# Antibody interface mutations against a DUF5776 domain

The target is the DUF5776 domain-containing protein from Intestinibacter bartlettii.

Target sequence (residues cited without a prefix): MDMARCMNKRAFANFIMRKIIHNVKFHSSPDFGKTSVIGIAKAGKIFTIVDFVKRDGTDMYRLKSGVYITASKRYVVDFWA

Starting Fv (heavy chain H: and light chain L:, each numbered sequentially): VH: QVQLVQSGAEVKKPGSSVKVSCKASGGSLGGSFLSWVRQAPGQGLEWMGWILPGDDFTNYAQKFQGRVIITADESSNTAYMELNSLKSEDTAVYYCAKNIYKSKKTGRGYLTTSTEIWGQGTMVTVSS VL: DIVLTQTPLSLPVSLGDQASISCRSSQSLLDDDGDTFLHWYLQKPGQSPKLLIYKVSNRASGVPDRFSGSGSGTDFTLKISRVEAEDLGVYFCSQSKDNDSITFGAGTKLELK

Co-folded model of the target and the binder:
Amino acid sequence: MDMARCMNKRAFANFIMRKIIHNVKFHSSPDFGKTSVIGIAKAGKIFTIVDFVKRDGTDMYRLKSGVYITASKRYVVDFWA
Amino acid sequence: QVQLVQSGAEVKKPGSSVKVSCKASGGSLGGSFLSWVRQAPGQGLEWMGWILPGDDFTNYAQKFQGRVIITADESSNTAYMELNSLKSEDTAVYYCAKNIYKSKKTGRGYLTTSTEIWGQGTMVTVSS
Amino acid sequence: DIVLTQTPLSLPVSLGDQASISCRSSQSLLDDDGDTFLHWYLQKPGQSPKLLIYKVSNRASGVPDRFSGSGSGTDFTLKISRVEAEDLGVYFCSQSKDNDSITFGAGTKLELK
Repeated sequence: MDMARCMNKRAFANFIMRKIIHNVKFHSSPDFGKTSVIGIAKAGKIFTIVDFVKRDGTDMYRLKSGVYITASKRYVVDFWA
Repeated sequence: QVQLVQSGAEVKKPGSSVKVSCKASGGSLGGSFLSWVRQAPGQGLEWMGWILPGDDFTNYAQKFQGRVIITADESSNTAYMELNSLKSEDTAVYYCAKNIYKSKKTGRGYLTTSTEIWGQGTMVTVSS
Repeated sequence: DIVLTQTPLSLPVSLGDQASISCRSSQSLLDDDGDTFLHWYLQKPGQSPKLLIYKVSNRASGVPDRFSGSGSGTDFTLKISRVEAEDLGVYFCSQSKDNDSITFGAGTKLELK
């Protein structure tokens, strides 16, 4: 595990919200492979990030529930309430 | 092993409400959807909704919109389903269910297997 | 809502028989990313349902390899290669394509002749 990519989880997560703008997949692990796909996150949903996982390619967010979604800005944007 | 233990059977009058609990033990309530499904006597299965515990992500079947509220309390590791404005046709066994994912890191990614754990069911009887 | 039609509704068998149960969806369950959220459950009398197969063909943990799932689009099949007494009960197909309209088939009762 690359611990440097898991940044200070608690300080990071409390103020970062994101909005899904195109449907994406929920993943059970920080992986885009088919076996990790557990469902669909619909556009319009807003969530709080608790962790950011750097990858070779598109990065992923971990949600408070412990599931993962893409960090791609094409699908998920900053949200300020 | 993760287990889901539900609250006991209830007898209710029409027009009242019921709140069924679903407590997880041996593991966290998070990490997956938690769903509520009911089954009227001698009938098939009917999905009511799901929640991602820890997030504000809930989803309800259209039939139950406005009557059902699904919540989760992470501190007590317990999910709840509240059904309002009860009618006799709401007489059913109510189940909670959740997926358990086991992911094994490989050299390039993950292999994930799934199982699903169901609570024992809660009989709710609605009669005058 | 996506309607799932199971056939047959009752399937009498002898132990050791091969059994086949069909589930037809009112619309395609294939999404834009090539995922198909079609699942199979078994419910024995007095018990909670148990997941057998998820996403068409993946056996859940602990499910014997005599159970297999196949199909695509709108047509799906569950097969049991050699029916055992513990396999008797009601089988349901289920779809979760959009997460907000999850539905079940009416069930197929697998029972002894």

All structures and binding outcomes here are computed predictions, and none has been measured experimentally.

## The CDR3 loops

Step 1 changes Y to N at position H:110, and predicted binding is essentially unchanged. In CDR-H3, H:Y110 lies against the target loop formed by S29, P30 and D31, whereas the smaller asparagine makes no consistent contact. The ring appears to be dispensable, but the mutation offers no advantage and the starting design remains the running best.

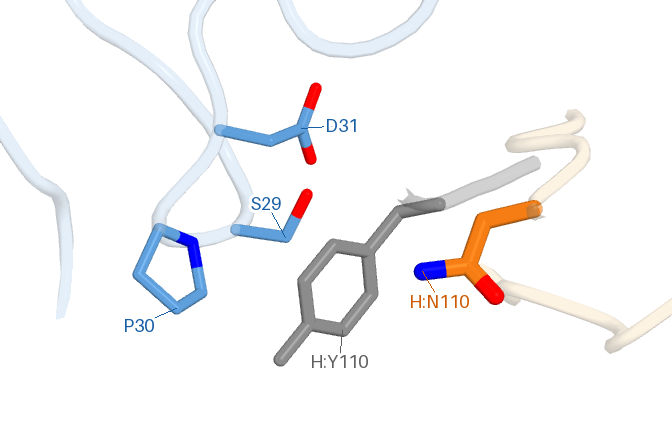
Y to N at position H:110 near target S29, P30 and D31, with the old side chain in gray, the new one in orange and target residues in blue. These views use one predicted model apiece and draw its polar contacts as dashes; a bond that most other predictions lack is treated as absent in the text.

Step 2, K to M at position L:97, also leaves predicted binding about where it was. Both side chains only graze I40 from CDR-L3. Elsewhere, L:D98 gains a salt bridge with K42, and L:D33 stops resting against K25. These shifts bring no net benefit, and the mutation is not kept.

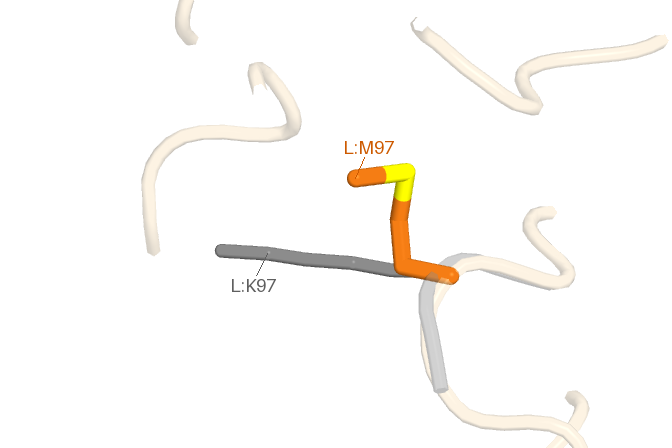
K to M at position L:97, with no target residue close enough to be drawn.

## CDR-H2 and the CDR1 loops

Step 3 combines D to Y at position H:55, Y to F at position H:101 and F to Y at position L:37. The combination is predicted to weaken binding sharply. In the running best, H:D55 of CDR-H2 hydrogen bonds to the backbone of K64 and S65 and makes a further hydrogen bond to S65. H:Y101 sits against S28 and I38, and L:F37 against V37. The variant cannot be placed reliably on the target, so its contacts are unknown. This step alone cannot assign the loss to one mutation, and all three are discarded.

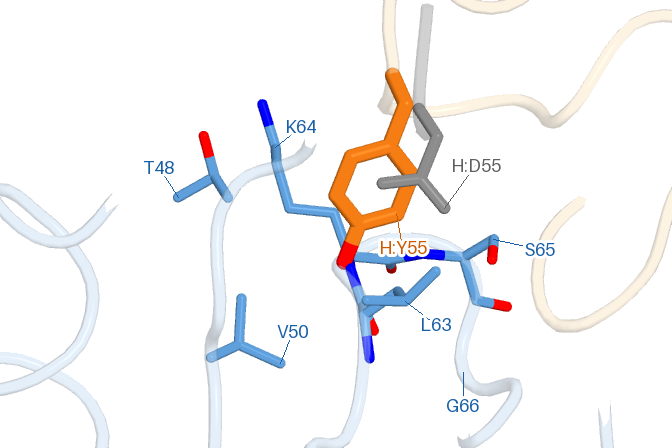
D to Y at position H:55, overlaid on the earlier design's pose, with target T48, V50, L63, K64, S65 and G66.

Step 4 replaces F with D at position H:57 and is predicted to strengthen binding. The CDR-H2 phenylalanine lies across F26, K45, I46 and F47. Aspartate covers less of this strand surface, keeping contact with K45 and F47, but it forms a salt bridge with K45. Pairing with the lysine's charge is probably worth more here than the lost hydrophobic contact. This variant becomes the running best.

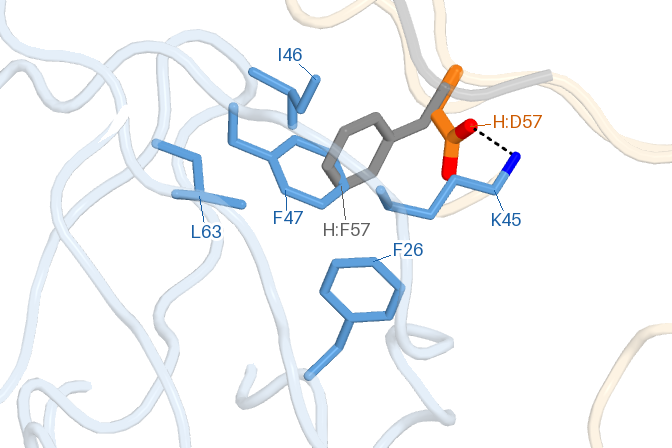
F to D at position H:57, with target F26, K45, I46, F47 and L63.

In step 5, D to F at position L:35 makes little difference to predicted binding. This CDR-L1 aspartate forms salt bridges with K25 and K34, while phenylalanine rests against both lysines and V37. Lysine has a long aliphatic stem that can support a ring, so the new packing may offset the lost charge pairing. L:D35 is retained.

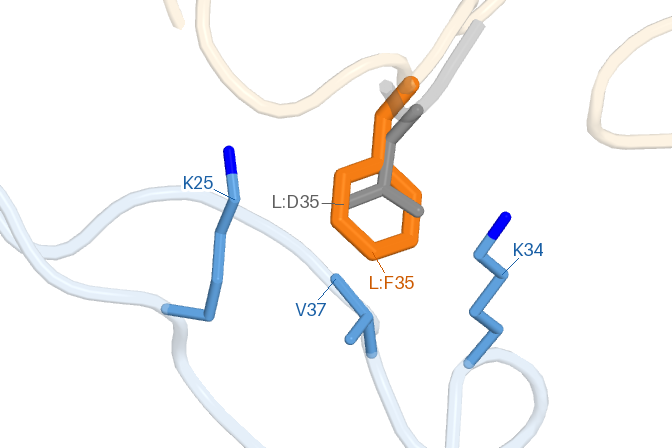
D to F at position L:35, with target K25, K34 and V37.

Step 6 tests D to Y at position H:55 alone, which is predicted to weaken binding greatly. Tyrosine touches the same residues as aspartate, namely F47, L63, K64 and S65, but the hydrogen bonds to K64 and S65 disappear. A short carboxylate is well suited to accepting hydrogen bonds from a loop backbone, and contact with a ring seems a poor substitute. The mutation is dropped, and it could by itself account for the loss in step 3.

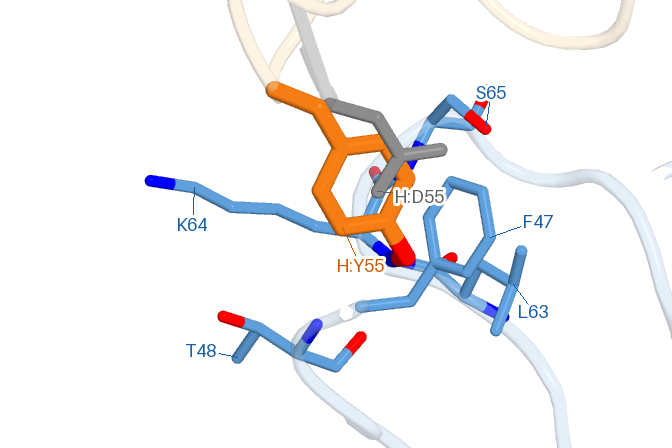
D to Y at position H:55, with target F47, T48, L63, K64 and S65.

With step 7, G to P at position H:30, predicted binding holds level. The CDR-H1 glycine only brushes S65, and proline makes fuller contact with it. The loop tolerates the more rigid residue without evident gain, so the running best stands.

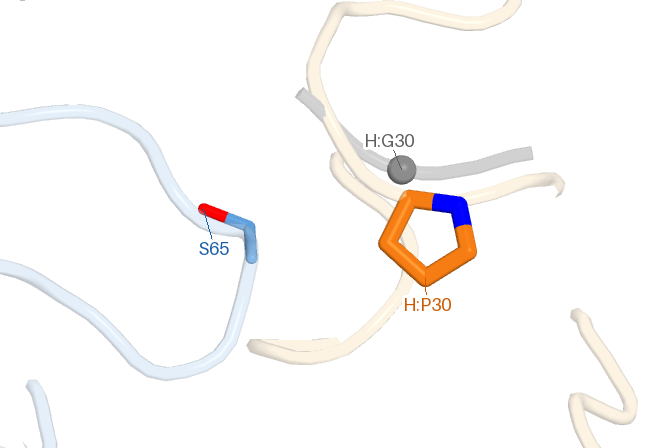
G to P at position H:30, beside target S65.

Step 8, D to K at position H:55, is predicted to weaken binding, though less severely than tyrosine. Lysine loses the aspartate's hydrogen bonds and makes no lasting target contact. Its neighbour H:D56 moves against F47 and K64 and hydrogen bonds to the K64 backbone, which may soften the loss. Both replacements at H:55 suggest that the target loop needs a compact hydrogen bond acceptor, and H:D55 stays.

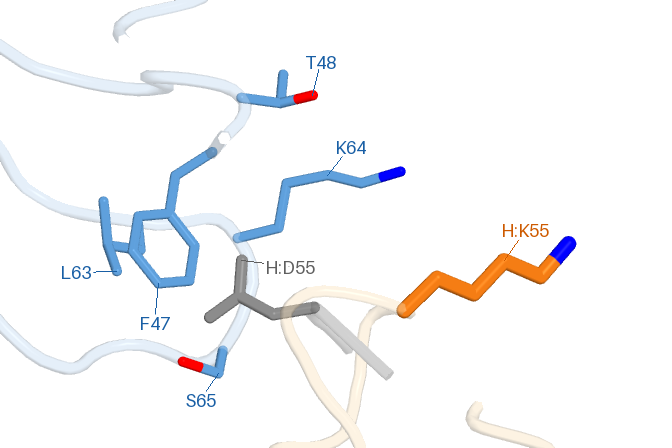
D to K at position H:55, with target F47, T48, L63, K64 and S65.

## CDR-H3 and the interface rim

Step 9 changes L to D at position H:111, with no appreciable effect on predicted binding. Either residue only skims T35 in the target's short helix. Such a marginal contact plausibly explains why hydrophobic and acidic side chains fare alike. The mutation is not carried forward.

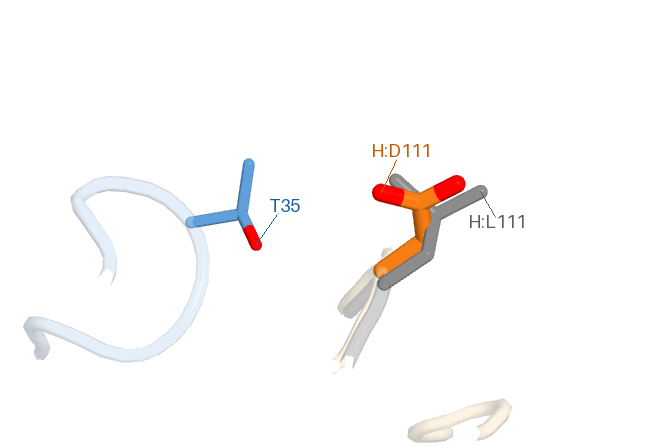
L to D at position H:111, beside target T35.

Step 10 brings together G to A at position H:30, G to L at position H:54 and L to Y at position H:111. The set is predicted to weaken binding severely. All three original residues are peripheral, with H:G30 near S65, H:G54 near K64 and S65, and H:L111 near T35. The variant has no dependable modelled arrangement on the target. Since H:30 and H:111 have tolerated other substitutions, one possibility is that leucine at H:54 crowds or distorts the turn carrying H:D55. That mutation is not tested alone, however, and the whole set is rejected.

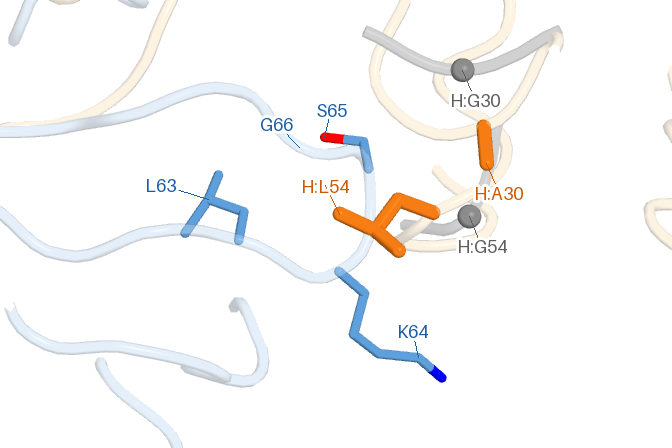
G to L at position H:54 and G to A at position H:30, overlaid on the earlier design's pose, with target L63, K64, S65 and G66.

In step 11, T to Q at position H:58, T to E at position H:112 and F to W at position L:37 are together predicted to weaken binding. Position H:58 stays at the fringe of K45. H:T112 rests on T35 and makes a backbone hydrogen bond to it, whereas glutamate loses that bond, hydrogen bonds to S28 and S29, and lies against T35 and S36. Tryptophan at L:37 extends the contact from V37 to I38 and G39. The broader contacts do not explain the loss, no single mutation can be blamed, and none is kept.

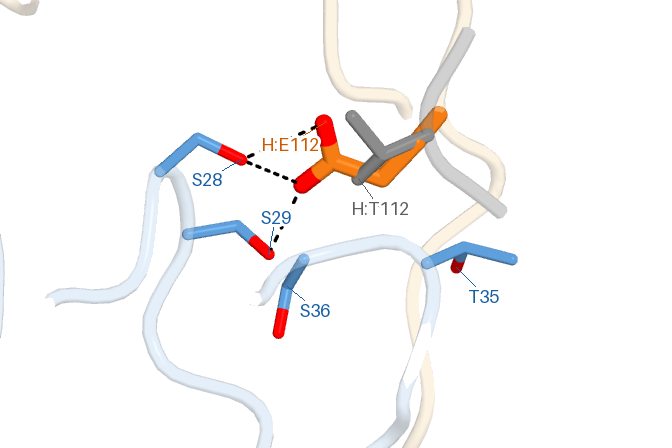
T to E at position H:112, with target S28, S29, T35 and S36.

Step 12 makes three CDR-H3 mutations: S to H at position H:103, R to H at position H:108 and Y to D at position H:110. Predicted binding is about the same. H:H103 turns a glancing contact with S28 and S29 into a closer one and hydrogen bonds to the S28 backbone, while H:T112 gains contact with S36. On the other hand, H:H108 loses the arginine's salt bridge with target D56 and its backbone hydrogen bond to target R55. H:D110 gives up the ring's packing and puts a negative charge near target D31. Gains and losses may cancel, and the running best is unchanged.

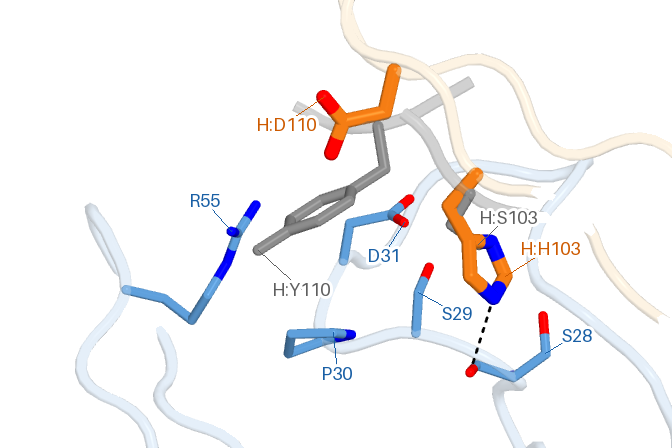
Y to D at position H:110 and S to H at position H:103, with target S28, S29, P30, D31 and R55.

Step 13 combines S to G at position H:32, L to S at position H:111 and K to R at position L:97, and is predicted to strengthen binding. Position H:32 remains at the edge of V67, and H:111 at the edge of T35. L:R97 just reaches I40, where the lysine has no persistent contact in this background. These small differences do not explain the gain, which may involve loop conformation and cannot be credited to one mutation. All three join H:D57 in the new running best.

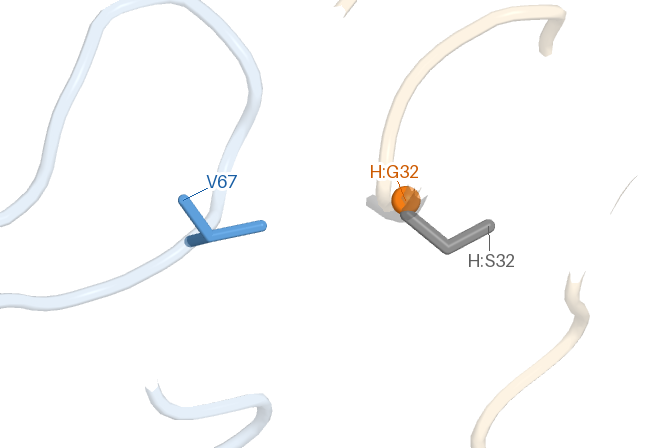
S to G at position H:32, beside target V67.

## The target's lysines and the I40 strand

Step 14, D to L at position H:57, is predicted to weaken binding. Leucine keeps contact with K45 and F47 and adds F26, but the salt bridge with K45 is lost, as is the backbone hydrogen bond from H:T58 to K45. Aspartate has now outperformed both an aromatic and an aliphatic residue here, which supports charge pairing as the reason. H:D57 is retained.

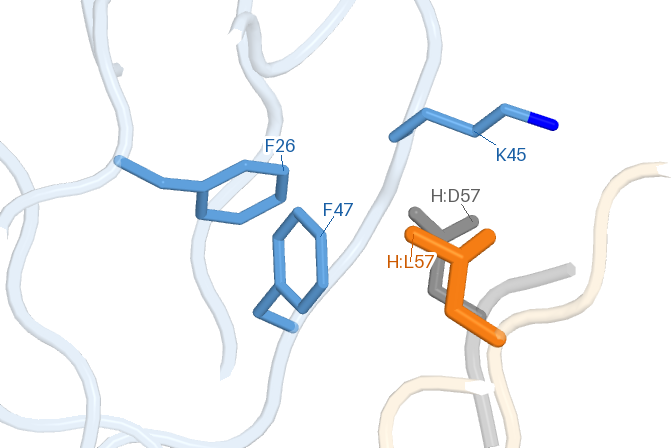
D to L at position H:57, with target F26, K45 and F47.

Step 15 repeats D to F at position L:35 in the current background, and predicted binding again barely moves. The ring trades the salt bridges with K25 and K34 for packing against those lysines and V37. In addition, H:L52 loses contact with S65, and L:D33 loses its backbone hydrogen bond to K34. Position L:35 appears to accept either chemistry, and the aspartate stays.

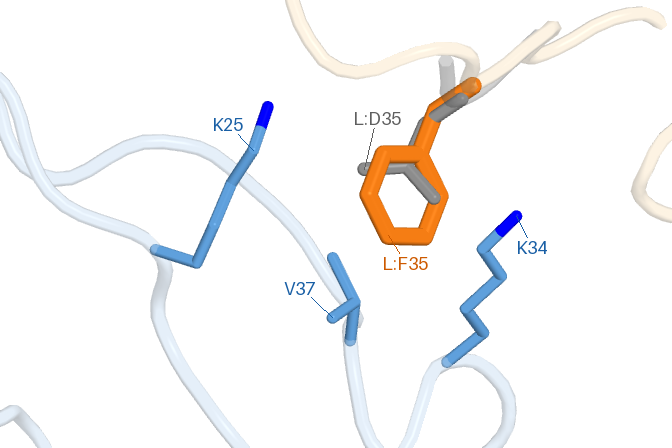
D to F at position L:35, with target K25, K34 and V37.

Step 16 returns to D to Y at position H:55, which is again predicted to weaken binding by a wide margin. The hydrogen bonds to K64 and S65 vanish, and this time tyrosine holds no stable target contact at all. The distant salt bridge between L:D100 and K42 is also lost, suggesting that the disturbance spreads across the interface. The mutation is discarded.

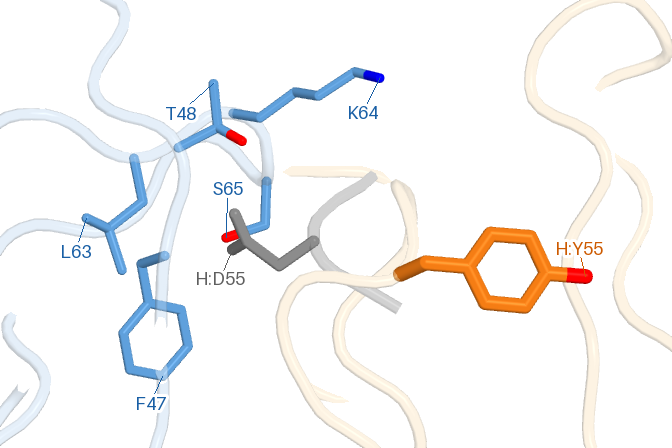
D to Y at position H:55, with target F47, T48, L63, K64 and S65.

In step 17, N to G at position L:99 is predicted to strengthen binding. The CDR-L3 asparagine lies against I40 and hydrogen bonds to its backbone, whereas glycine hardly reaches it. Next door, L:D98 gains a backbone hydrogen bond to K42. Glycine's small size and flexibility may let the loop settle into a fit that outweighs the lost contact. The mutation is kept.

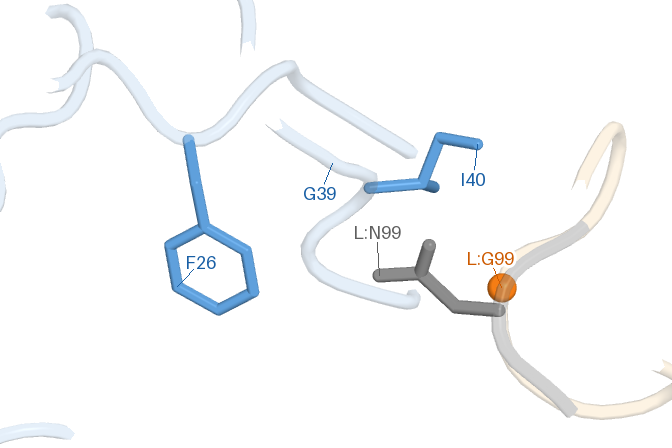
N to G at position L:99, with target F26, G39 and I40.

## The complete interface

The overall best design comes from step 17 and carries H:G32, H:D57, H:S111, L:R97 and L:G99. Together, these mutations are predicted to strengthen binding greatly relative to the start, and the interface is modelled with confidence.

Final Fv: VH: QVQLVQSGAEVKKPGSSVKVSCKASGGSLGGGFLSWVRQAPGQGLEWMGWILPGDDDTNYAQKFQGRVIITADESSNTAYMELNSLKSEDTAVYYCAKNIYKSKKTGRGYSTTSTEIWGQGTMVTVSS VL: DIVLTQTPLSLPVSLGDQASISCRSSQSLLDDDGDTFLHWYLQKPGQSPKLLIYKVSNRASGVPDRFSGSGSGTDFTLKISRVEAEDLGVYFCSQSRDGDSITFGAGTKLELK

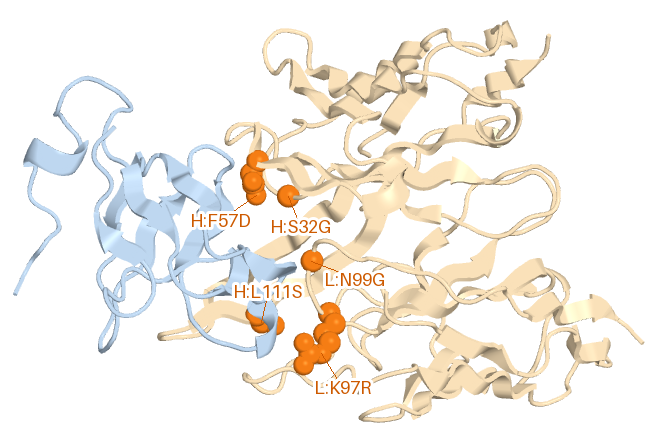
The whole final complex, with the target in pale blue, the binder in pale orange and side chains that differ from the start as orange spheres.

The predictions favor a binder that meets this target's lysines and exposed backbone with acidic residues. The clearest preferences are in CDR-H2, where H:D55 hydrogen bonds to the K64–S65 loop and H:D57 pairs with K45. In the light chain, L:D31, L:D33 and L:D35 gather around K25, L:D35 also pairs with K34, and L:D100 pairs with K42. Of these light-chain acids, only L:35 is varied, and it accepts phenylalanine about equally well.

Hydrophobic and aromatic side chains cover the target's strands, with H:F33 on F26, I38 and G39, H:L52 on F26 and V67, H:Y101 on I38, and L:F37 on V37, G39 and I40. They persist in the best design, although none is tested alone. Glycine is favored over asparagine at L:99, while H:30, H:110, H:111 and L:97 tolerate some variation.

The predictions argue against tyrosine or lysine at H:55 and against phenylalanine or leucine at H:57. More tentatively, they caution against bulk at H:54. At the CDR-H2 sites, a short side chain with the right polar partner is favored over one that simply covers more surface.